# Editing a helical minibinder against a HAD family hydrolase

Target, a HAD family hydrolase from Actinomycetes: MRRVAMYEAATLEEVWALIDRLAARSLVVDVEPLVALWDTDTATLDAGLDKTMARLESIPGRQSVLFATNSVRRPTALPGLAGARVGYRSSAVKPLRSKGYRELPRPGLVVGDQLATDGALAWRLGFGFVHYAPPRERVPAGPRLLMAFGELLRPLLFRPS

Starting binder: QRPPTEKEIAELEDELGEAWREIERNAALIVESFENGDKEKFAKYSNQFIFYGKIHIKVLLQL

Here is the predicted structure of the unmutated complex.
């Protein structure tokens, strides 16, 4: 059994601190809620990406950053990051193909709120998983059900803290 | 039992994605039916959520 490291973060500041401390060369970043909340428009998504990339510039060391979302929404433009390849994947999570991620430089982190998708991807890749758990009142009921399902996988995929 | 081939891994990952899509769809339908007070649909979608949840776990453990 090849469980991976899991880290809990309650704030975005904790997420950035973990990325910096762990010296991650590759990131796979869930868009909701890290970049923009559910139910927000394209302008909010664009602003969130700009803020995220500005923050990543201040903690250098990324060689690859991939943003991923279950939603169909796409940003107007994808900002660059010095010294890194930046990508964006929209659409449904079907399928979760680890092959497309295997070439990412290590060490790597997946950052997200869903253990069943983001966490499972980290597990498949041998990446660390940064679990960002926003305040419950900011999470719609559907995603909350999915988070509850994901908790069933926690002991199977992740090392005890 | 032998480890899965690259093709078998890709097929399992496809199955995992399909199961997740159904879990996600049914979670949304659970919420909608609850808000509408539709007890029959709520039960139906809850059962489907559980059914695909079991498939998701079964497939994941094969990887």
């Amino acid at each position: 059994m090849r469980r991976v490291a899991m880290y809990e973060a309650a704030t975005l500041e904790e997420v950035w601190a973990l990325i910096d401390r762990l010296a991650a060369r590759s990131l796979v970043v869930d868009v909701e809620p890290l970049v923009a909340l559910w139910d927000t428009d394209t302008a909010t998504l664009d602003a969130g990406l700009d803020k995220t990339m500005a923050r990543l510039e201040s903690i250098p060391g990324r060689q690859s950053v991939l943003f991923a979302t279950n939603s169909v929404r796409r940003p107007t433009a994808l900002p660059g990051l010095a010294g890194a390849r930046v990508g964006y994947r929209s659409s449904a999570v079907k399928p979760l193909r680890s092959k497309g991620y295997r070439e990412l430089p290590r060490p790597g982190l997946v950052v997200g709120d869903q253990l069943a998708t983001d966490g499972a991807l980290a597990w498949r890749l041998g990446f660390g998983f940064v679990h960002y758990a926003p305040p419950r009142e900011r999470v719609p009921a559907g995603p909350r059900l999915l988070m509850a399902f994901g908790e069933l996988l926690r002991p199977l995929l992740f090392r005890p803290s | 039992q032998r480890p899965p081939t690259e093709k078998e891994i890709a097929e399992l990952e496809d199955e995992l994605g399909e199961a997740w899509r159904e879990i996600e769809r049914n979670a949304a339908l659970i919420v909608e039916s609850f808000e509408n007070g539709d007890k029959e649909k709520f039960a139906k979608y809850s059962n489907q959520f559980i059914f695909y949840g079991k498939i998701h776990i079964k497939v994941l453990l094969q990887l």

The binder's two helices lie across a largely hydrophobic target surface formed by helical residues A116, T117, W123, L145, L146, F149, L153 and L157. Beside it are R124 and the loop from P95 to K99, which offer charged and polar partners. Edited positions are always the binder's, and any residue numbered above 63 is the target's.

All structures and binding effects here are computed, not measured. Each mutant is compared with its parent, the top-ranked design at that point.

## E to W at position 6

E6, early in the first helix, forms a salt bridge with target K99. The mutant ranks lower. Tryptophan only grazes K99, and the binder also loses the E13 hydrogen bond to the S98 backbone and the D14 salt bridge to R97. The bulky ring may unsettle this polar edge.

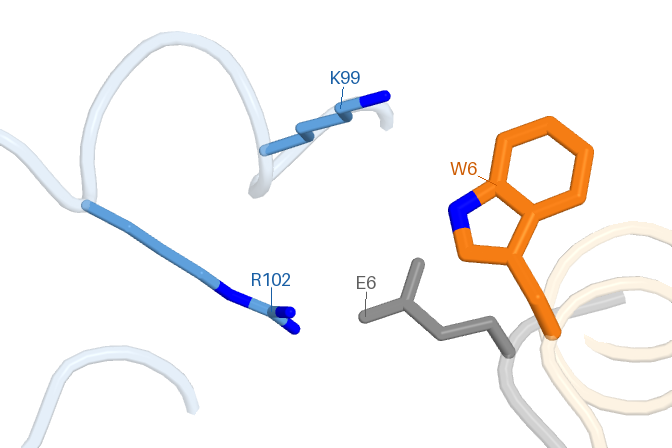
E to W at position 6 near K99 and R102, with the old side chain gray, the new one orange and target residues blue. Dashes in these pictures mark polar contacts in a single prediction; the text counts only contacts that most of the models share.

## E to H at position 13, W to H at 20, E to N at 24

In the first helix, E13 hydrogen-bonds to S98 and pairs with R124, W20 lies against A116, T117, L146 and F149, and E24 brushes L146. Predicted binding is far weaker, with no reliable placement of the binder. Losing both a charged anchor and a large hydrophobic ring could explain this, though the edits cannot be separated.

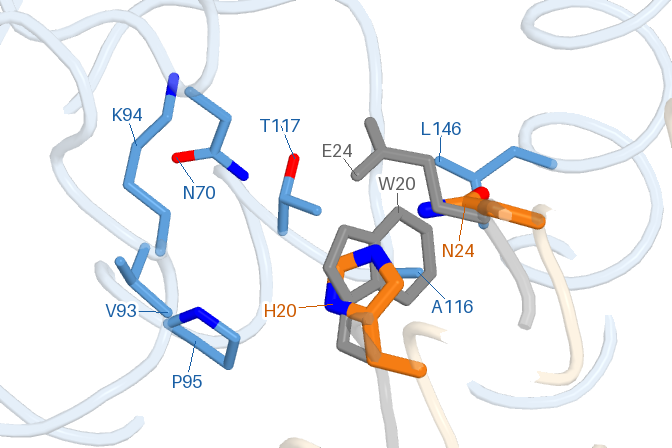
W to H at 20 and E to N at 24, with target residues including A116, T117 and L146.

## E to F at position 13, D to F at 14, L to F at 61

E13 and D14 form salt bridges with R124 and R97 respectively, while L61, in the second helix, just reaches L156. This mutant ranks much lower, and its pose is uncertain. Phenylalanine cannot replace either carboxylate's pairing with arginine, a plausible cost.

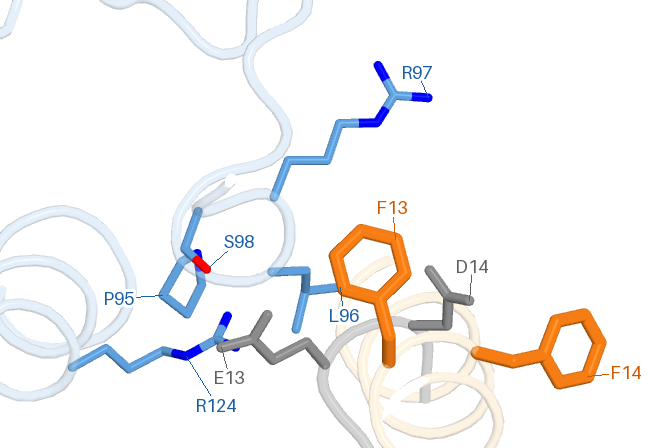
E to F at 13 and D to F at 14, beside target R97, S98 and R124.

## L to Q at position 63

The binder's terminal L63 rests against R124. Predicted affinity decreases sharply, and the model no longer docks the binder convincingly. Leucine may shield the aliphatic part of the arginine better than polar glutamine can, although so small a contact hardly explains the size of the drop.

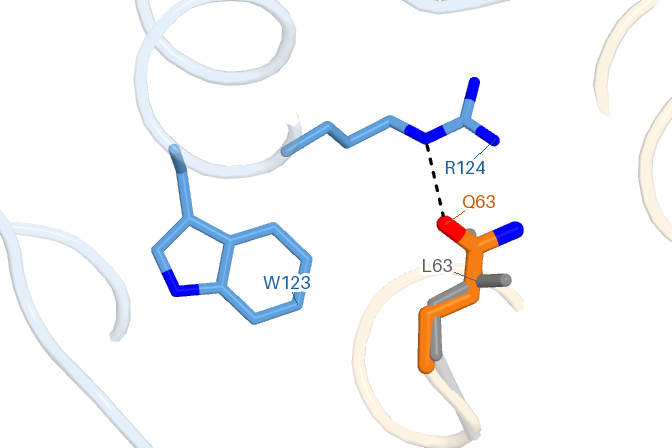
L to Q at 63, next to target W123 and R124.

## E to W at position 6, E to W at 13, F to R at 49

E6 pairs with K99, E13 engages S98 and R124, and F49, in the second helix, lightly contacts L145, L146 and F149. By the model, the mutant is much less likely to bind, and no dependable complex emerges. Removing E13's polar bonds and putting a charge beside hydrophobic residues may both add to the penalty already seen for W6.

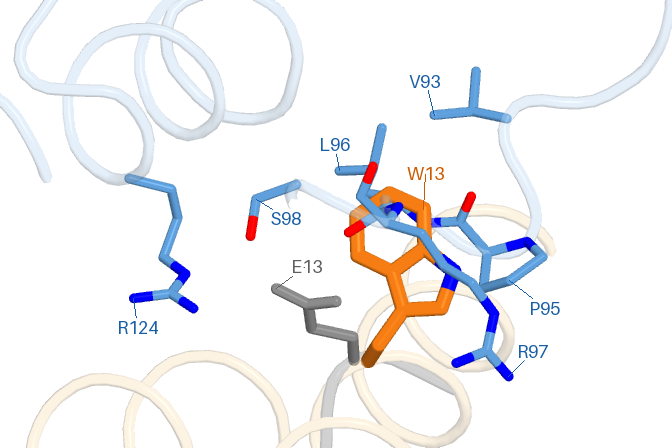
E to W at 13, overlaid on the parent's pose near target L96, R97, S98 and R124.

## G to S at position 53

G53, in the second helix, sits at the fringe of F149. The ranking is essentially unchanged, so the parent stays. Serine makes fuller contact with F149, suggesting room for a small side chain but little reward for this one.

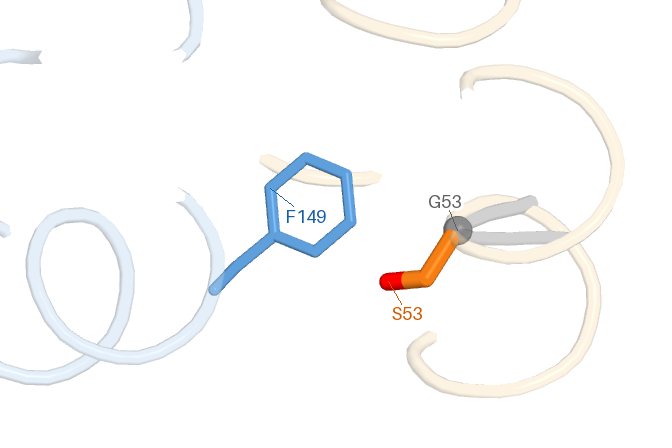
G to S at 53, beside target F149.

## E to Q at position 6

This edit removes the charge that pairs E6 with K99 while preserving the side chain's size. Predicted affinity increases, and the mutant becomes the parent. Q6 has no persistent target contact, so the contacts do not explain the gain. The salt bridge appears dispensable, and tryptophan's penalty probably came from something else, perhaps its bulk.

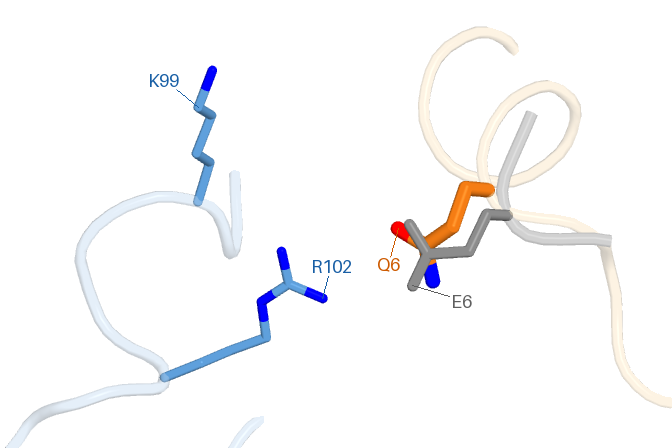
E to Q at 6, near target K99 and R102.

## G to I at position 17, W to S at 20, A to M at 27

Along the first helix, G17 skims V93 and L96, W20 reaches from A116 to F149, and A27 nestles against L145 and L146. The mutant ranks far lower and lacks a credible pose. Serine would leave the tryptophan's space mostly empty, while the two enlarged residues may crowd the target.

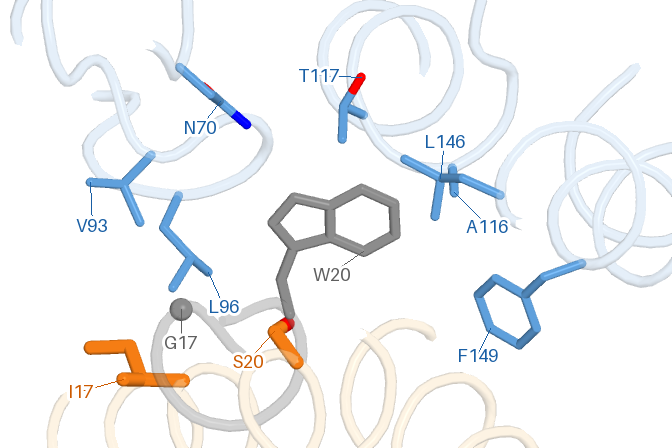
W to S at 20 and G to I at 17, with target residues including V93, L96, A116 and F149.

## H to F at position 56

H56, in the second helix, contacts A116 and F149 and hydrogen-bonds to the A116 backbone. Predicted binding is stronger, and F56 is kept in the new parent. The phenyl ring lies against P95 and F149, and binder L61 now meets W123. In these nonpolar surroundings, a hydrophobic ring seems worth more than the lost hydrogen bond.

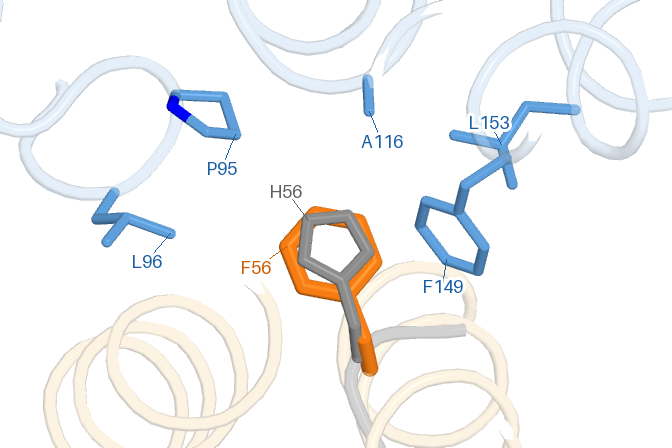
H to F at 56, among target P95, L96, A116, F149 and L153.

## E to A at position 13, I to T at 23, F to N at 49

E13 bonds with S98 and R124, I23 leans on F149, and F49 touches L145 and F149. Predicted affinity falls steeply, leaving the binding mode unresolved. The edits strip a polar anchor and reduce the hydrophobic cover over F149 together, and either change could matter.

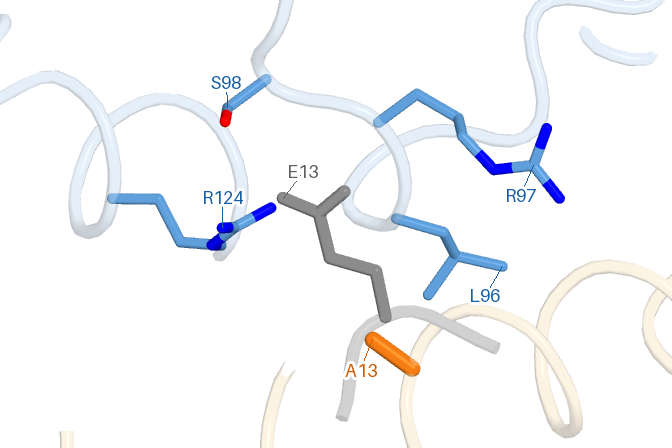
E to A at 13, overlaid on the parent's pose beside target L96, R97, S98 and R124.

## W to Y at position 20

W20 bridges A116 and T117 on one side and L146 and F149 on the other. The mutant ranks lower. Of those partners tyrosine retains only T117, although binder L16 gains contact with P95. Being aromatic is apparently not enough, and the site seems to need the breadth of the indole.

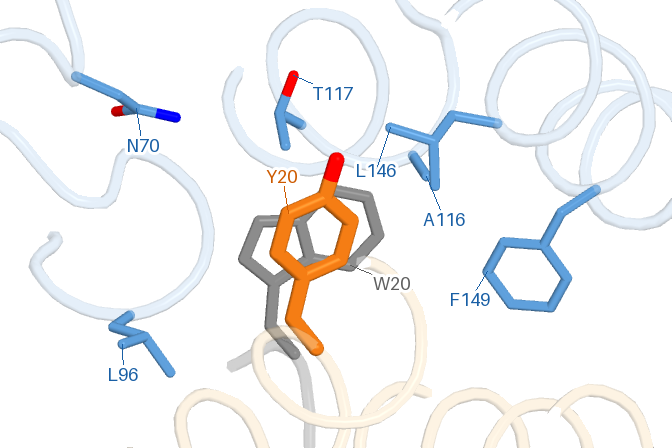
W to Y at 20, surrounded by target residues including A116, T117, L146 and F149.

## L to M at position 16

L16, in the first helix, sits against L96 of the target loop. This mutant is less likely to bind, by the model. Methionine only brushes P95, and contacts vanish between F56 and P95, L60 and R124, and L61 and W123. Branched leucine may help seat both helices in a way that flexible methionine does not.

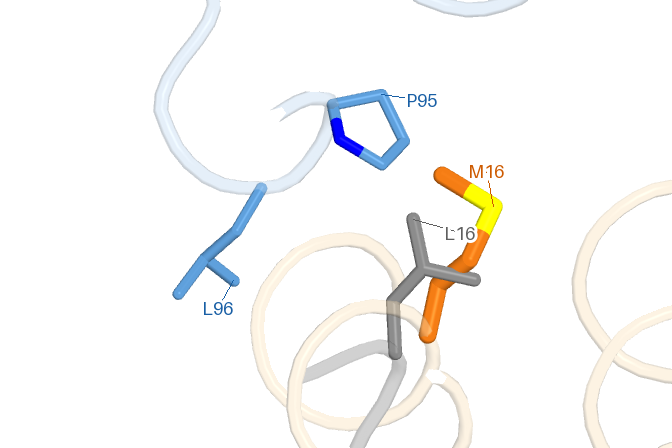
L to M at 16, beside target P95 and L96.

## L to W at position 16, W to M at 20, A to W at 27

L16 touches L96, W20 spans the middle of the site, and A27 faces L145 and L146. Predicted binding weakens greatly, and the model cannot settle on a pose. All three replacements are hydrophobic, so shape is the likelier problem, with bulk taken from position 20 and added on either side.

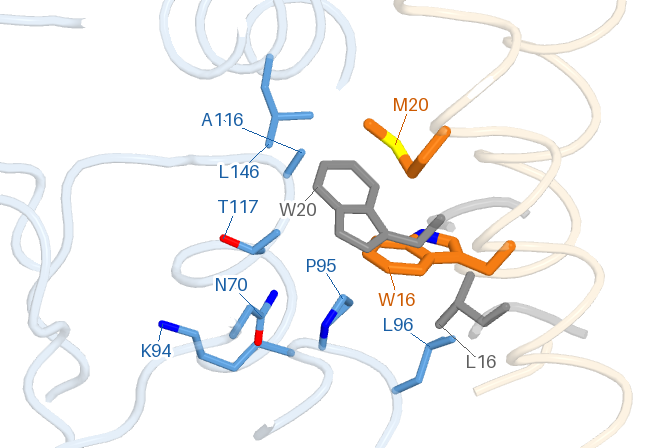
W to M at 20 and L to W at 16, with target residues including P95, L96, A116 and L146.

## A to P at position 27

A27 presents its methyl group to L145 and L146 from within the first helix. The mutant ranks much lower. Proline contacts G142 and L145, while W20 loses A116 and F149 and E13 loses a hydrogen bond to S98. Lacking a backbone NH, proline probably distorts the helix and displaces these distant anchors.

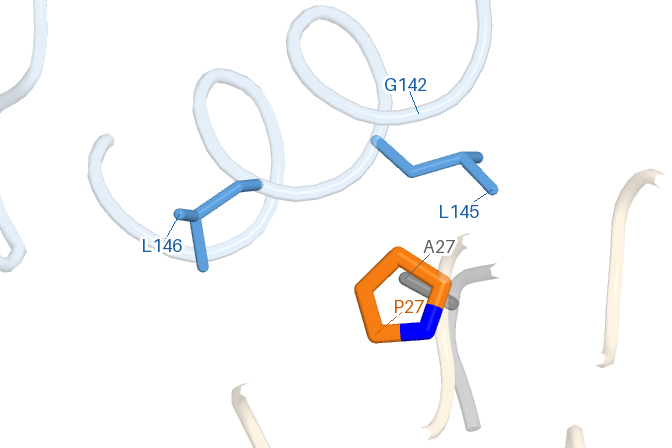
A to P at 27, facing target G142, L145 and L146.

## Q to S at position 1, I to L at 23, I to R at 57

Q1 has no lasting target contact, I23 touches F149, and I57 lies against F149 and L153. The mutant ranks higher, and all three edits pass into the parent. S1 remains free, L23 keeps F149, and R57 lies along L153 and L156, presumably using its aliphatic stem. Binder F49 gains L146, and F56 gains A116 and L153. Closer packing of the second helix may explain the gain, but no one edit can be credited.

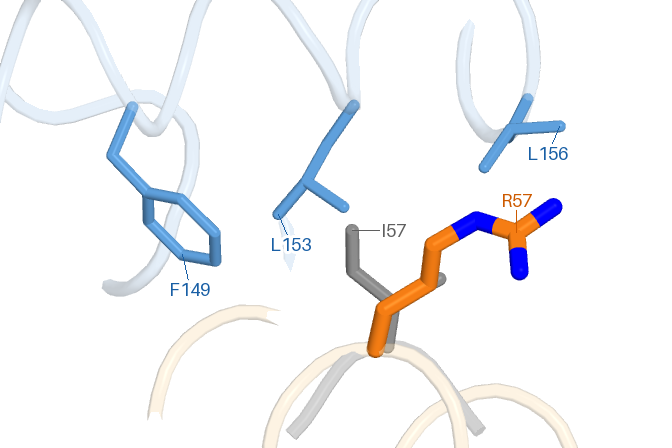
I to R at 57, near target F149, L153 and L156.

## F to W at position 49, F to M at 56, L to Y at 61

On the second helix, F49 meets L146 and F149, F56 fits among P95, A116, F149 and L153, and L61 touches W123. Predicted affinity decreases markedly, with no trustworthy pose. Losing the ring at 56 or crowding its flanks could be responsible.

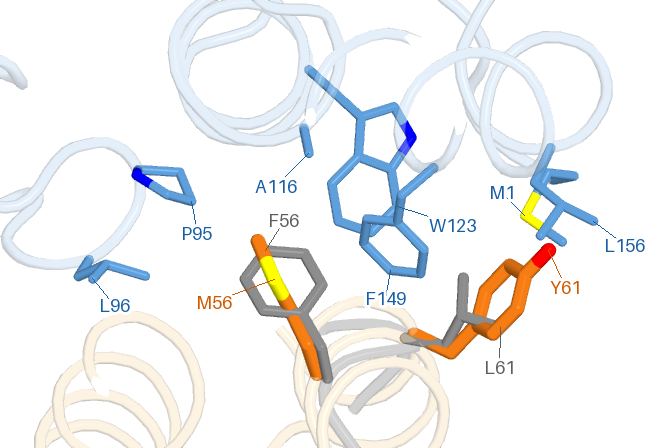
F to M at 56 and L to Y at 61, overlaid on the parent's pose with target residues including P95, W123 and F149.

## The resulting design and what the target wants

The best design carries S1, Q6, L23, F56 and R57. It ranks far above the start, and its interface is predicted with confidence.

Final binder: SRPPTQKEIAELEDELGEAWRELERNAALIVESFENGDKEKFAKYSNQFIFYGKIFRKVLLQL

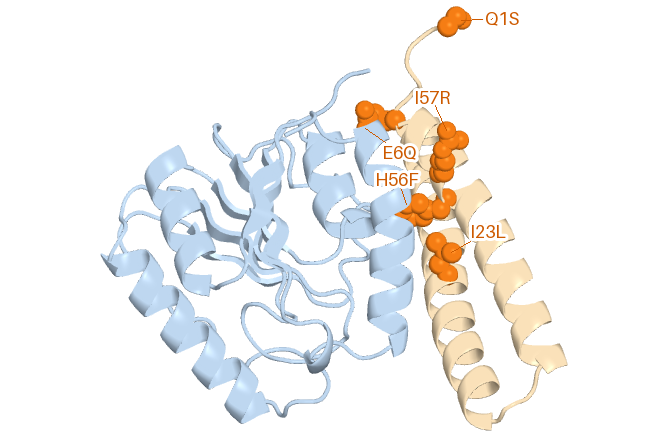
The final complex, with the target pale blue, the binder pale orange and side chains that differ from the start as orange spheres.

The predictions favor a closely fitted hydrophobic face around target F149. Tryptophan at 20 and phenylalanine at 56 have the clearest support, with binder L23 and F49 completing the cover. Leucine is preferred to methionine at 16, against L96, and to glutamine at 63, against R124. Binder A27, I30 and V31 meet the stretch from A141 to L146, while L60 and L61 cover W123. Position 57 accepts arginine along L153 and L156, at least with its companion edits.

At the polar edge, the modelled interface keeps acidic residues at 13, for S98 and R124, and at 14, for R97. Every mutant replacing them ranks far lower, though each also carries other edits. Position 6 needs no salt bridge and does best with glutamine among the residues tried. The predictions argue against a smaller side chain at 20, tryptophan at 6 and proline at 27.